Target, a HEPN domain-containing protein from Ignatzschineria: MSVSSADFLDLARRNLISSPREIECRNTISLAYYASYHAIKPHLSKNAPNTHSALIDYLCDENIHQDEKMKSSDLRALGLLLETMKKNRVYADYFLKKNIKERDARKSIISAEAFKAVLDELVEGRDDRSVDDQ

Starting binder, a nanobody: QVQLVESGGGLVQPGGSLRLSCAASGFISSIPLSYWVRQAPGKGPEWLSHMFSDGSSIKYTDSVKGRFTISRDNAKNTLYLQMNSLKPDDTAVYYCVALARGGYANLYWGQGTQVTVSS

Predicted complex (target, then binder):
Amino acid sequence: MSVSSADFLDLARRNLISSPREIECRNTISLAYYASYHAIKPHLSKNAPNTHSALIDYLCDENIHQDEKMKSSDLRALGLLLETMKKNRVYADYFLKKNIKERDARKSIISAEAFKAVLDELVEGRDDRSVDDQ
Amino acid sequence: QVQLVESGGGLVQPGGSLRLSCAASGFISSIPLSYWVRQAPGKGPEWLSHMFSDGSSIKYTDSVKGRFTISRDNAKNTLYLQMNSLKPDDTAVYYCVALARGGYANLYWGQGTQVTVSS
Repeated sequence: MSVSSADFLDLARRNLISSPREIECRNTISLAYYASYHAIKPHLSKNAPNTHSALIDYLCDENIHQDEKMKSSDLRALGLLLETMKKNRVYADYFLKKNIKERDARKSIISAEAFKAVLDELVEGRDDRSVDDQ
Repeated sequence: QVQLVESGGGLVQPGGSLRLSCAASGFISSIPLSYWVRQAPGKGPEWLSHMFSDGSSIKYTDSVKGRFTISRDNAKNTLYLQMNSLKPDDTAVYYCVALARGGYANLYWGQGTQVTVSS
């Protein structure tokens, strides 16, 4: 009954299947951002912030990841990617006069897929290190 | 501002190889994340591979794993995609994408290069 970060990305993909209208393209950009945001949150330490801008600032500051198991430079890369996706989401959700095209929506899906691929590798590397002593 | 220019596409027979290049131009100080994307006729775009921050972490989508290799030459500001054992299903326009800072974070996309794998 609950939803996952993957459900957001799945819906974003479905929006684009057949001649999407601009509203579907805008919704896709928003969903792609939230898919990425919700994907990384569970893998961060309990000290990571809970709000969108604070989380992005946290990820982007390599000097404050002392409690994180993932490498700081990789977290910063994810934070920067998330920042660009959030900017695109703001345009899609709030700037009704801006011309949003199908290409823009497809780029957002690619960014979310890249985000997921990077995150999955970081989580796998973390899990491998944790298992060695068991 | 950063511009990306892909090159190295063309027509190749099945089983052949191509090396794609993505030259960055403009003012760029680092690339914390770069990746390759393709778009085949009648299909949605597909993420293929990424390389992040220090070039040490690389992942490939399953359909290209073992056949494609991403790399970069930091001295030349150039990203590469070596494609071996090419198949007709690899026919697509190939794009490079780079996350870079010219003052603030941006994603930069190339214009694409066509790869056609046909007898």

The site is a helical surface of the target, with hydrophobic residues (Ala77, Leu80, Leu81, Ile110, Ala114, Val118) bordered by charged ones such as Arg76, Lys107 and Glu121. The nanobody meets it with all three CDRs and part of its framework. Numbering is sequential along each chain and follows no antibody scheme. All structures and binding effects here are computed, not measured.

The first mutant carries L99M and Y104F in CDR3. Leu99 rests against the target's Ala77, Leu80 and Leu81, while Tyr104 grazes its Lys87. The pair is predicted to be strongly deleterious. Met99 loses Ala77, Phe104 settles near the target's Asn88 and Tyr91, and the binder's His50 loses its hydrogen bond to Glu121. A rearranged CDR3 may unsettle the wider interface.

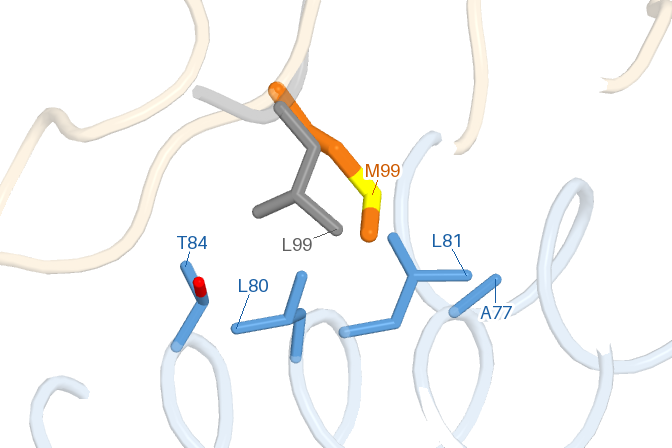
L99M beside the target's Ala77, Leu80, Leu81 and Thr84, with the old side chain gray, the new one orange and target residues blue. Dashes in these pictures mark polar contacts in a single prediction; the text counts only contacts that most of the models share.

D54S and I58S alter CDR2, where Asp54 forms a salt bridge with the target's Lys71 and Ile58 just reaches its Glu121. Together they are expected to help greatly, and this becomes the best design so far. Ser54 gives up the bridge, but Ser58 hydrogen-bonds to Glu121 and the binder's Lys59 pairs with the target's Glu124. A small residue probably lets the loop approach this acidic patch.

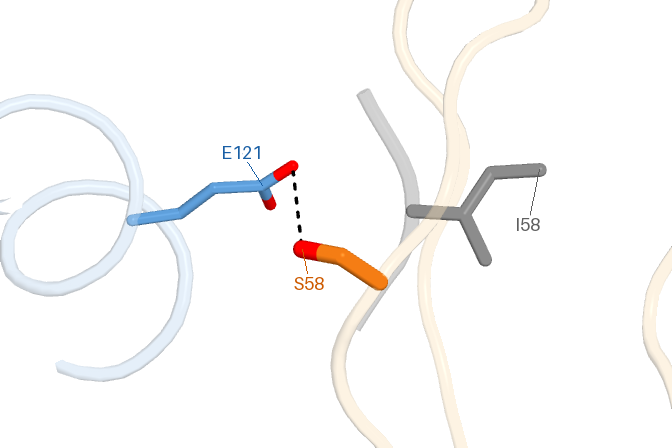
I58S and the target's Glu121.

Next come P32D in CDR1 and A105G in CDR3. Pro32 lies against the target's Ala77 and Leu80, and Ala105 against its Leu80 and Glu83. The mutant is predicted to be deleterious, although Asp32 adds a salt bridge to the target's Arg76 and the Gly105 backbone bonds to its Thr84. Both edits may loosen their loops.

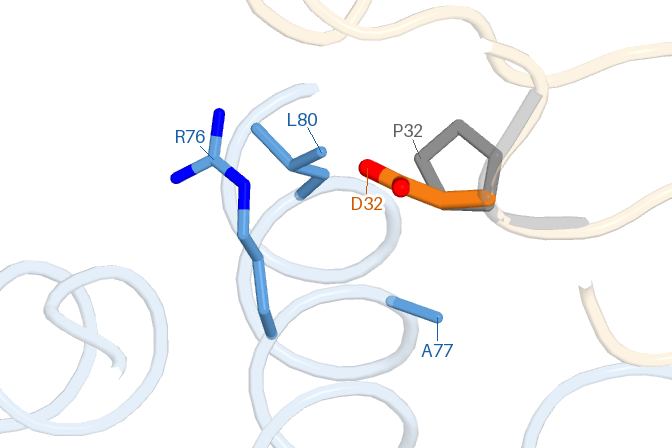
P32D with the target's Arg76, Ala77 and Leu80.

L33F and S58Y replace a CDR1 leucine touching the target's Val118 and the serine bonded to its Glu121. They are expected to hurt badly. Phe33 also reaches the target's Ala114, but Tyr58 makes no hydrogen bond, and the salt bridge from Lys59 disappears. The two rings may hold the binder away from the helices.

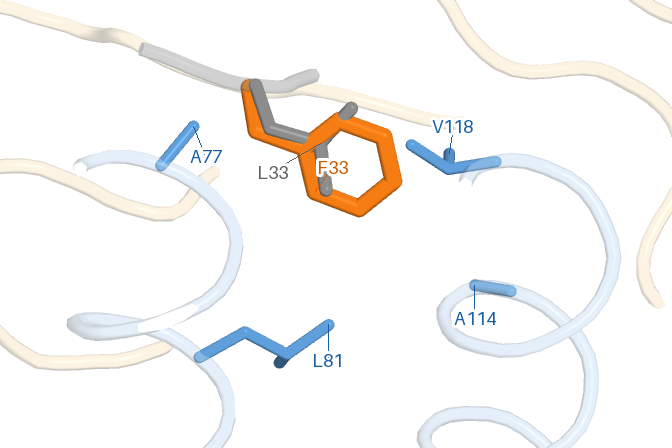
L33F among the target's Ala77, Leu81, Ala114 and Val118.

P32H and S58A change the proline on the target's Ala77 and Leu80 and the serine at its Glu121. The predicted effect is deleterious. His32 keeps the same partners, while Ala58 loses the hydrogen bond, which passes to the binder's Ser57. That shift or the loss of proline's rigidity could be responsible.

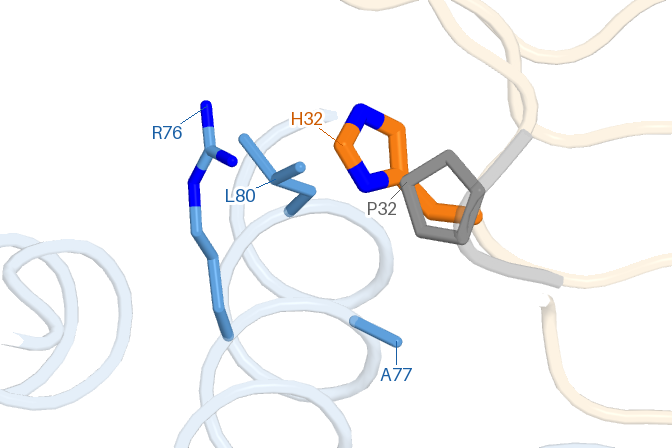
P32H near the target's Arg76, Ala77 and Leu80.

P32Y, at the same proline, comes with S57K, at a CDR2 serine that brushes the target's Glu121. This mutant is expected to hurt. Tyr32 extends to the target's Arg76, and CDR2 gains hydrogen bonds to its Asp74. Lys57 bonds to Glu121 through its backbone, but the Ser58 hydrogen bond and Lys59 salt bridge are lost, apparently a poor trade.

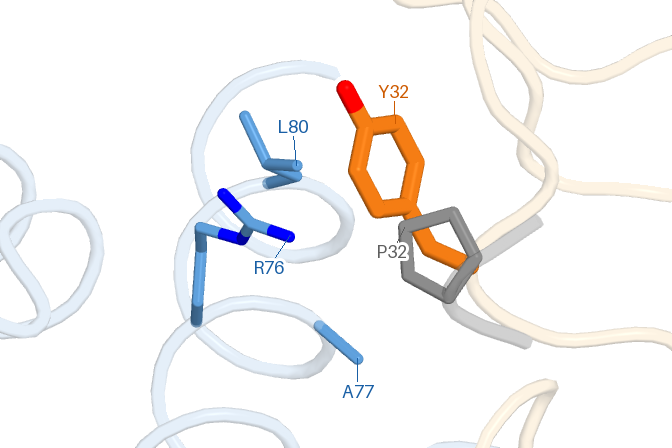
P32Y with the target's Arg76, Ala77 and Leu80.

Another mutant joins P32Y to A105G, changing two residues that touch the target's Leu80. It is predicted to be deleterious. Tyr32 again adds Arg76, while Gly105 has no steady partner. A loop preference for proline would fit all the position 32 results, though none isolates it.

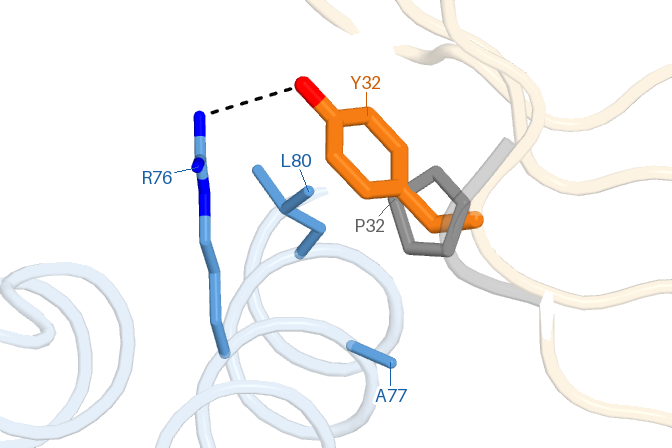
P32Y, from the mutant with A105G, beside the target's Arg76, Ala77 and Leu80.

S56R changes a CDR2 serine with no steady contact, and L107D a CDR3 leucine resting on the target's Leu81. The pair is predicted to be beneficial and joins the best design so far. Arg56 forms a salt bridge with the target's Glu121, and Asp107 lies loosely near its Lys107. In CDR3, Arg101 reaches the target's Cys60, Gly103 bonds to its Lys87, and Asn106 bonds to its Leu80 backbone. Complementary charges and a resettled loop may both contribute.

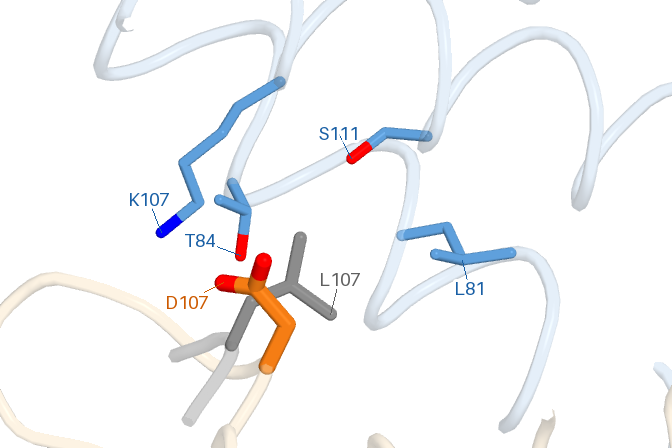
L107D with the target's Leu81, Thr84, Lys107 and Ser111.

F52L and Y104P each remove an aromatic ring. Phe52, in CDR2, contacts the target's Asp74, Val118, Glu121 and Leu122, while Tyr104 now touches its Tyr91 and hydrogen-bonds to its Lys87 and Asn88. The edits are expected to help, and both are carried forward. The new residues make only light contact, but Leu33 gains the target's Leu81 and Trp47 its Glu113. Less bulk may let the binder sit closer, and proline may stiffen CDR3.

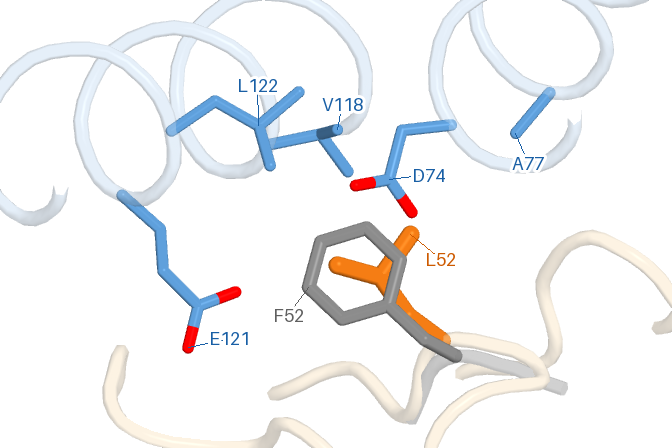
F52L among the target's Asp74, Ala77, Val118, Glu121 and Leu122.

L33F is then paired with N106Q. Leu33 spans the target's Leu81 and Val118, and Asn106 hydrogen-bonds to its Glu83, Thr84 and Leu80 backbone. The mutant is predicted to be strongly deleterious. Phe33 adds the target's Ala77, but Gln106 loses all those bonds. The longer amide probably cannot match the geometry, and the ring may add crowding.

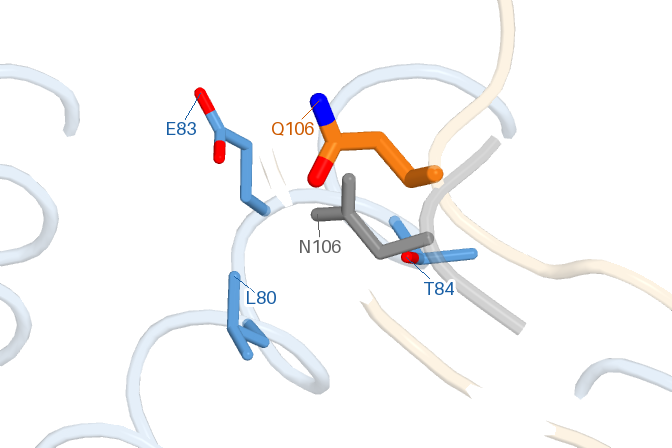
N106Q with the target's Leu80, Glu83 and Thr84.

Y35W enlarges a CDR1 residue lying on the target's Ala114, and P104I replaces the proline skimming its Lys87. They are expected to hurt. Neither finds a new partner, while Leu33 loses the target's Leu81 and Leu99 its Leu80, suggesting that bulk or a looser loop disturbs the hydrophobic center.

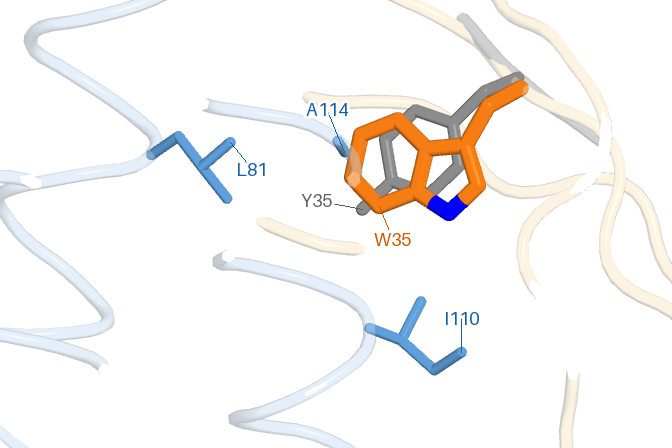
Y35W near the target's Leu81, Ile110 and Ala114.

L52W and K59F alter the leucine lightly touching the target's Val118 and Leu122 and the lysine bridging to its Glu124. The predicted effect is strongly deleterious. Trp52 makes fuller contact and bonds to Glu121, but Phe59 cannot form the salt bridge, and the binder's Arg56 ends up near the target's like-charged Lys71. Better packing seems not to repay these costs.

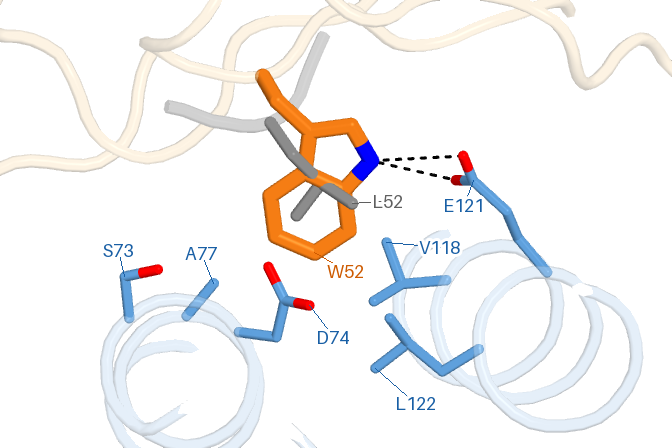
L52W among the target's Asp74, Ala77, Val118, Glu121 and Leu122.

L33M and D107S change the leucine between the target's Leu81 and Val118 and the aspartate that now forms a salt bridge with its Lys107. This mutant is expected to hurt. Met33 keeps only Leu81, and Ser107 has no steady contact, so either loss could explain the result.

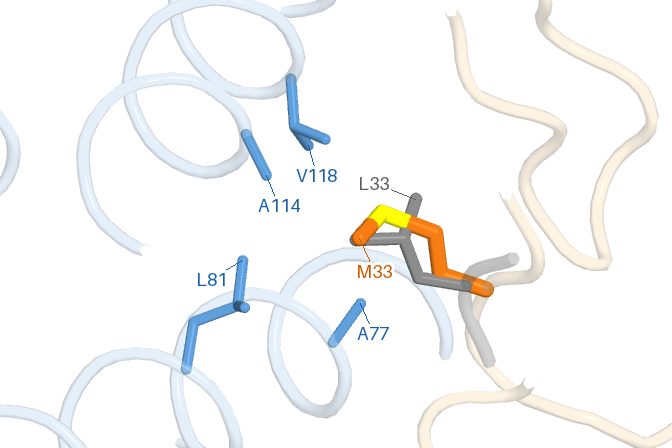
L33M with the target's Ala77, Leu81, Ala114 and Val118.

R56Y and S58G replace CDR2 residues that both hydrogen-bond to the target's Glu121, Arg56 now to its backbone. The pair is predicted to be neutral and is not kept. Tyr56 still lies against Glu121 and Gly58 retains a backbone bond, so a close approach may matter more than the serine hydroxyl.

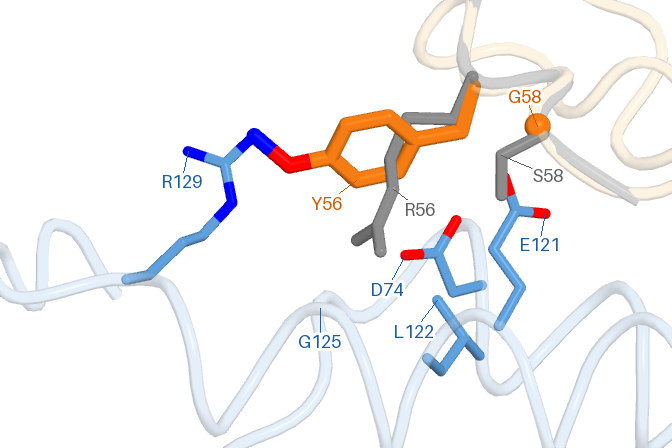
R56Y and S58G near the target's Asp74, Glu121, Leu122 and Gly125.

L33F with N106W revisits the leucine on the target's Leu81 and Val118 and the asparagine bonded to its Leu80, Glu83 and Thr84. The combination is expected to hurt. Phe33 again adds Ala77, while Trp106 moves to the target's Asn88, Tyr91, Asp104 and Ser108. These contacts may not replace the asparagine's network, though L33F could also carry the cost.

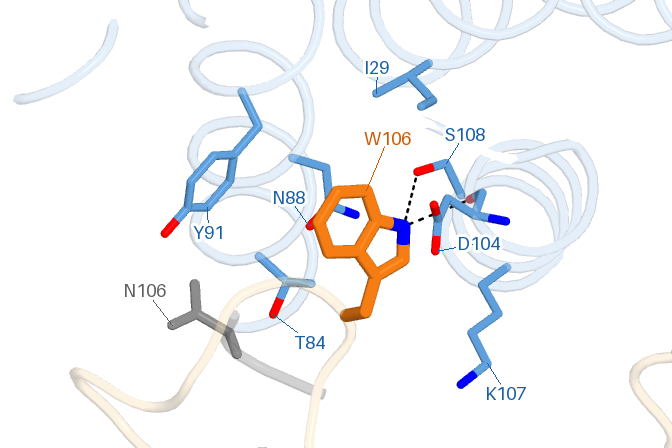
N106W near the target's Thr84, Asn88, Tyr91 and Asp104, with the old binder laid onto the new pose.

R56S and A105G shorten the arginine at the target's Glu121 and an alanine that now only grazes its Thr84. The mutant is predicted to be neutral and is not kept. Ser56 hydrogen-bonds to Glu121, and Gly105 stays near Thr84. Arg56 thus looks dispensable, hinting that L107D supplies more of their shared gain.

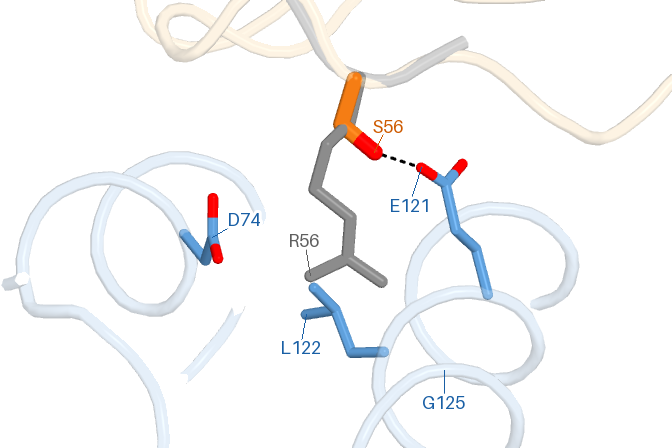
R56S with the target's Asp74, Glu121, Leu122 and Gly125.

The best design overall carries F52L, D54S, S56R, I58S, Y104P and L107D. It is predicted to be a large improvement on the start, with a confidently modelled interface.

Final sequence: QVQLVESGGGLVQPGGSLRLSCAASGFISSIPLSYWVRQAPGKGPEWLSHMLSSGRSSKYTDSVKGRFTISRDNAKNTLYLQMNSLKPDDTAVYYCVALARGGPANDYWGQGTQVTVSS

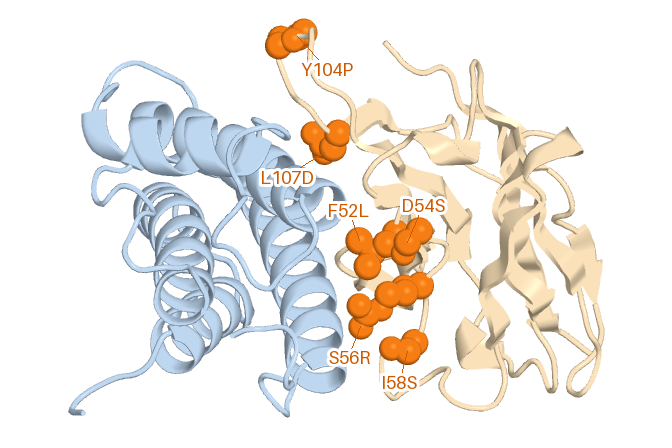
The final complex, with the target pale blue, the binder pale orange and side chains that differ from the start as orange spheres.

The predictions favor compact hydrophobic residues at the center: Pro32, Leu33 and Leu99 over the target's Ala77, Leu80, Leu81 and Val118, and Tyr35 on its Ala114. Framework residues Val37, Pro45 and Trp109 cover the target's Ile110, with Trp47 alongside. Around this center they favor polar partners: His50 and a small residue at 58, preferably serine, for the target's Glu121, Lys59 for its Glu124, Arg101 for its Asp57 and Glu83, Asn106 for its Glu83 and Thr84, and Asp107 for its Lys107. Leu52 and Pro104 are favored as a pair, and position 56 appears tolerant.

The predictions disfavor mutants that replace Pro32, Leu33 or Asn106, put larger rings at 35, 52 or 58, or remove the charge at 59 or 107. Because edits always come in pairs, these single-position preferences remain inferences.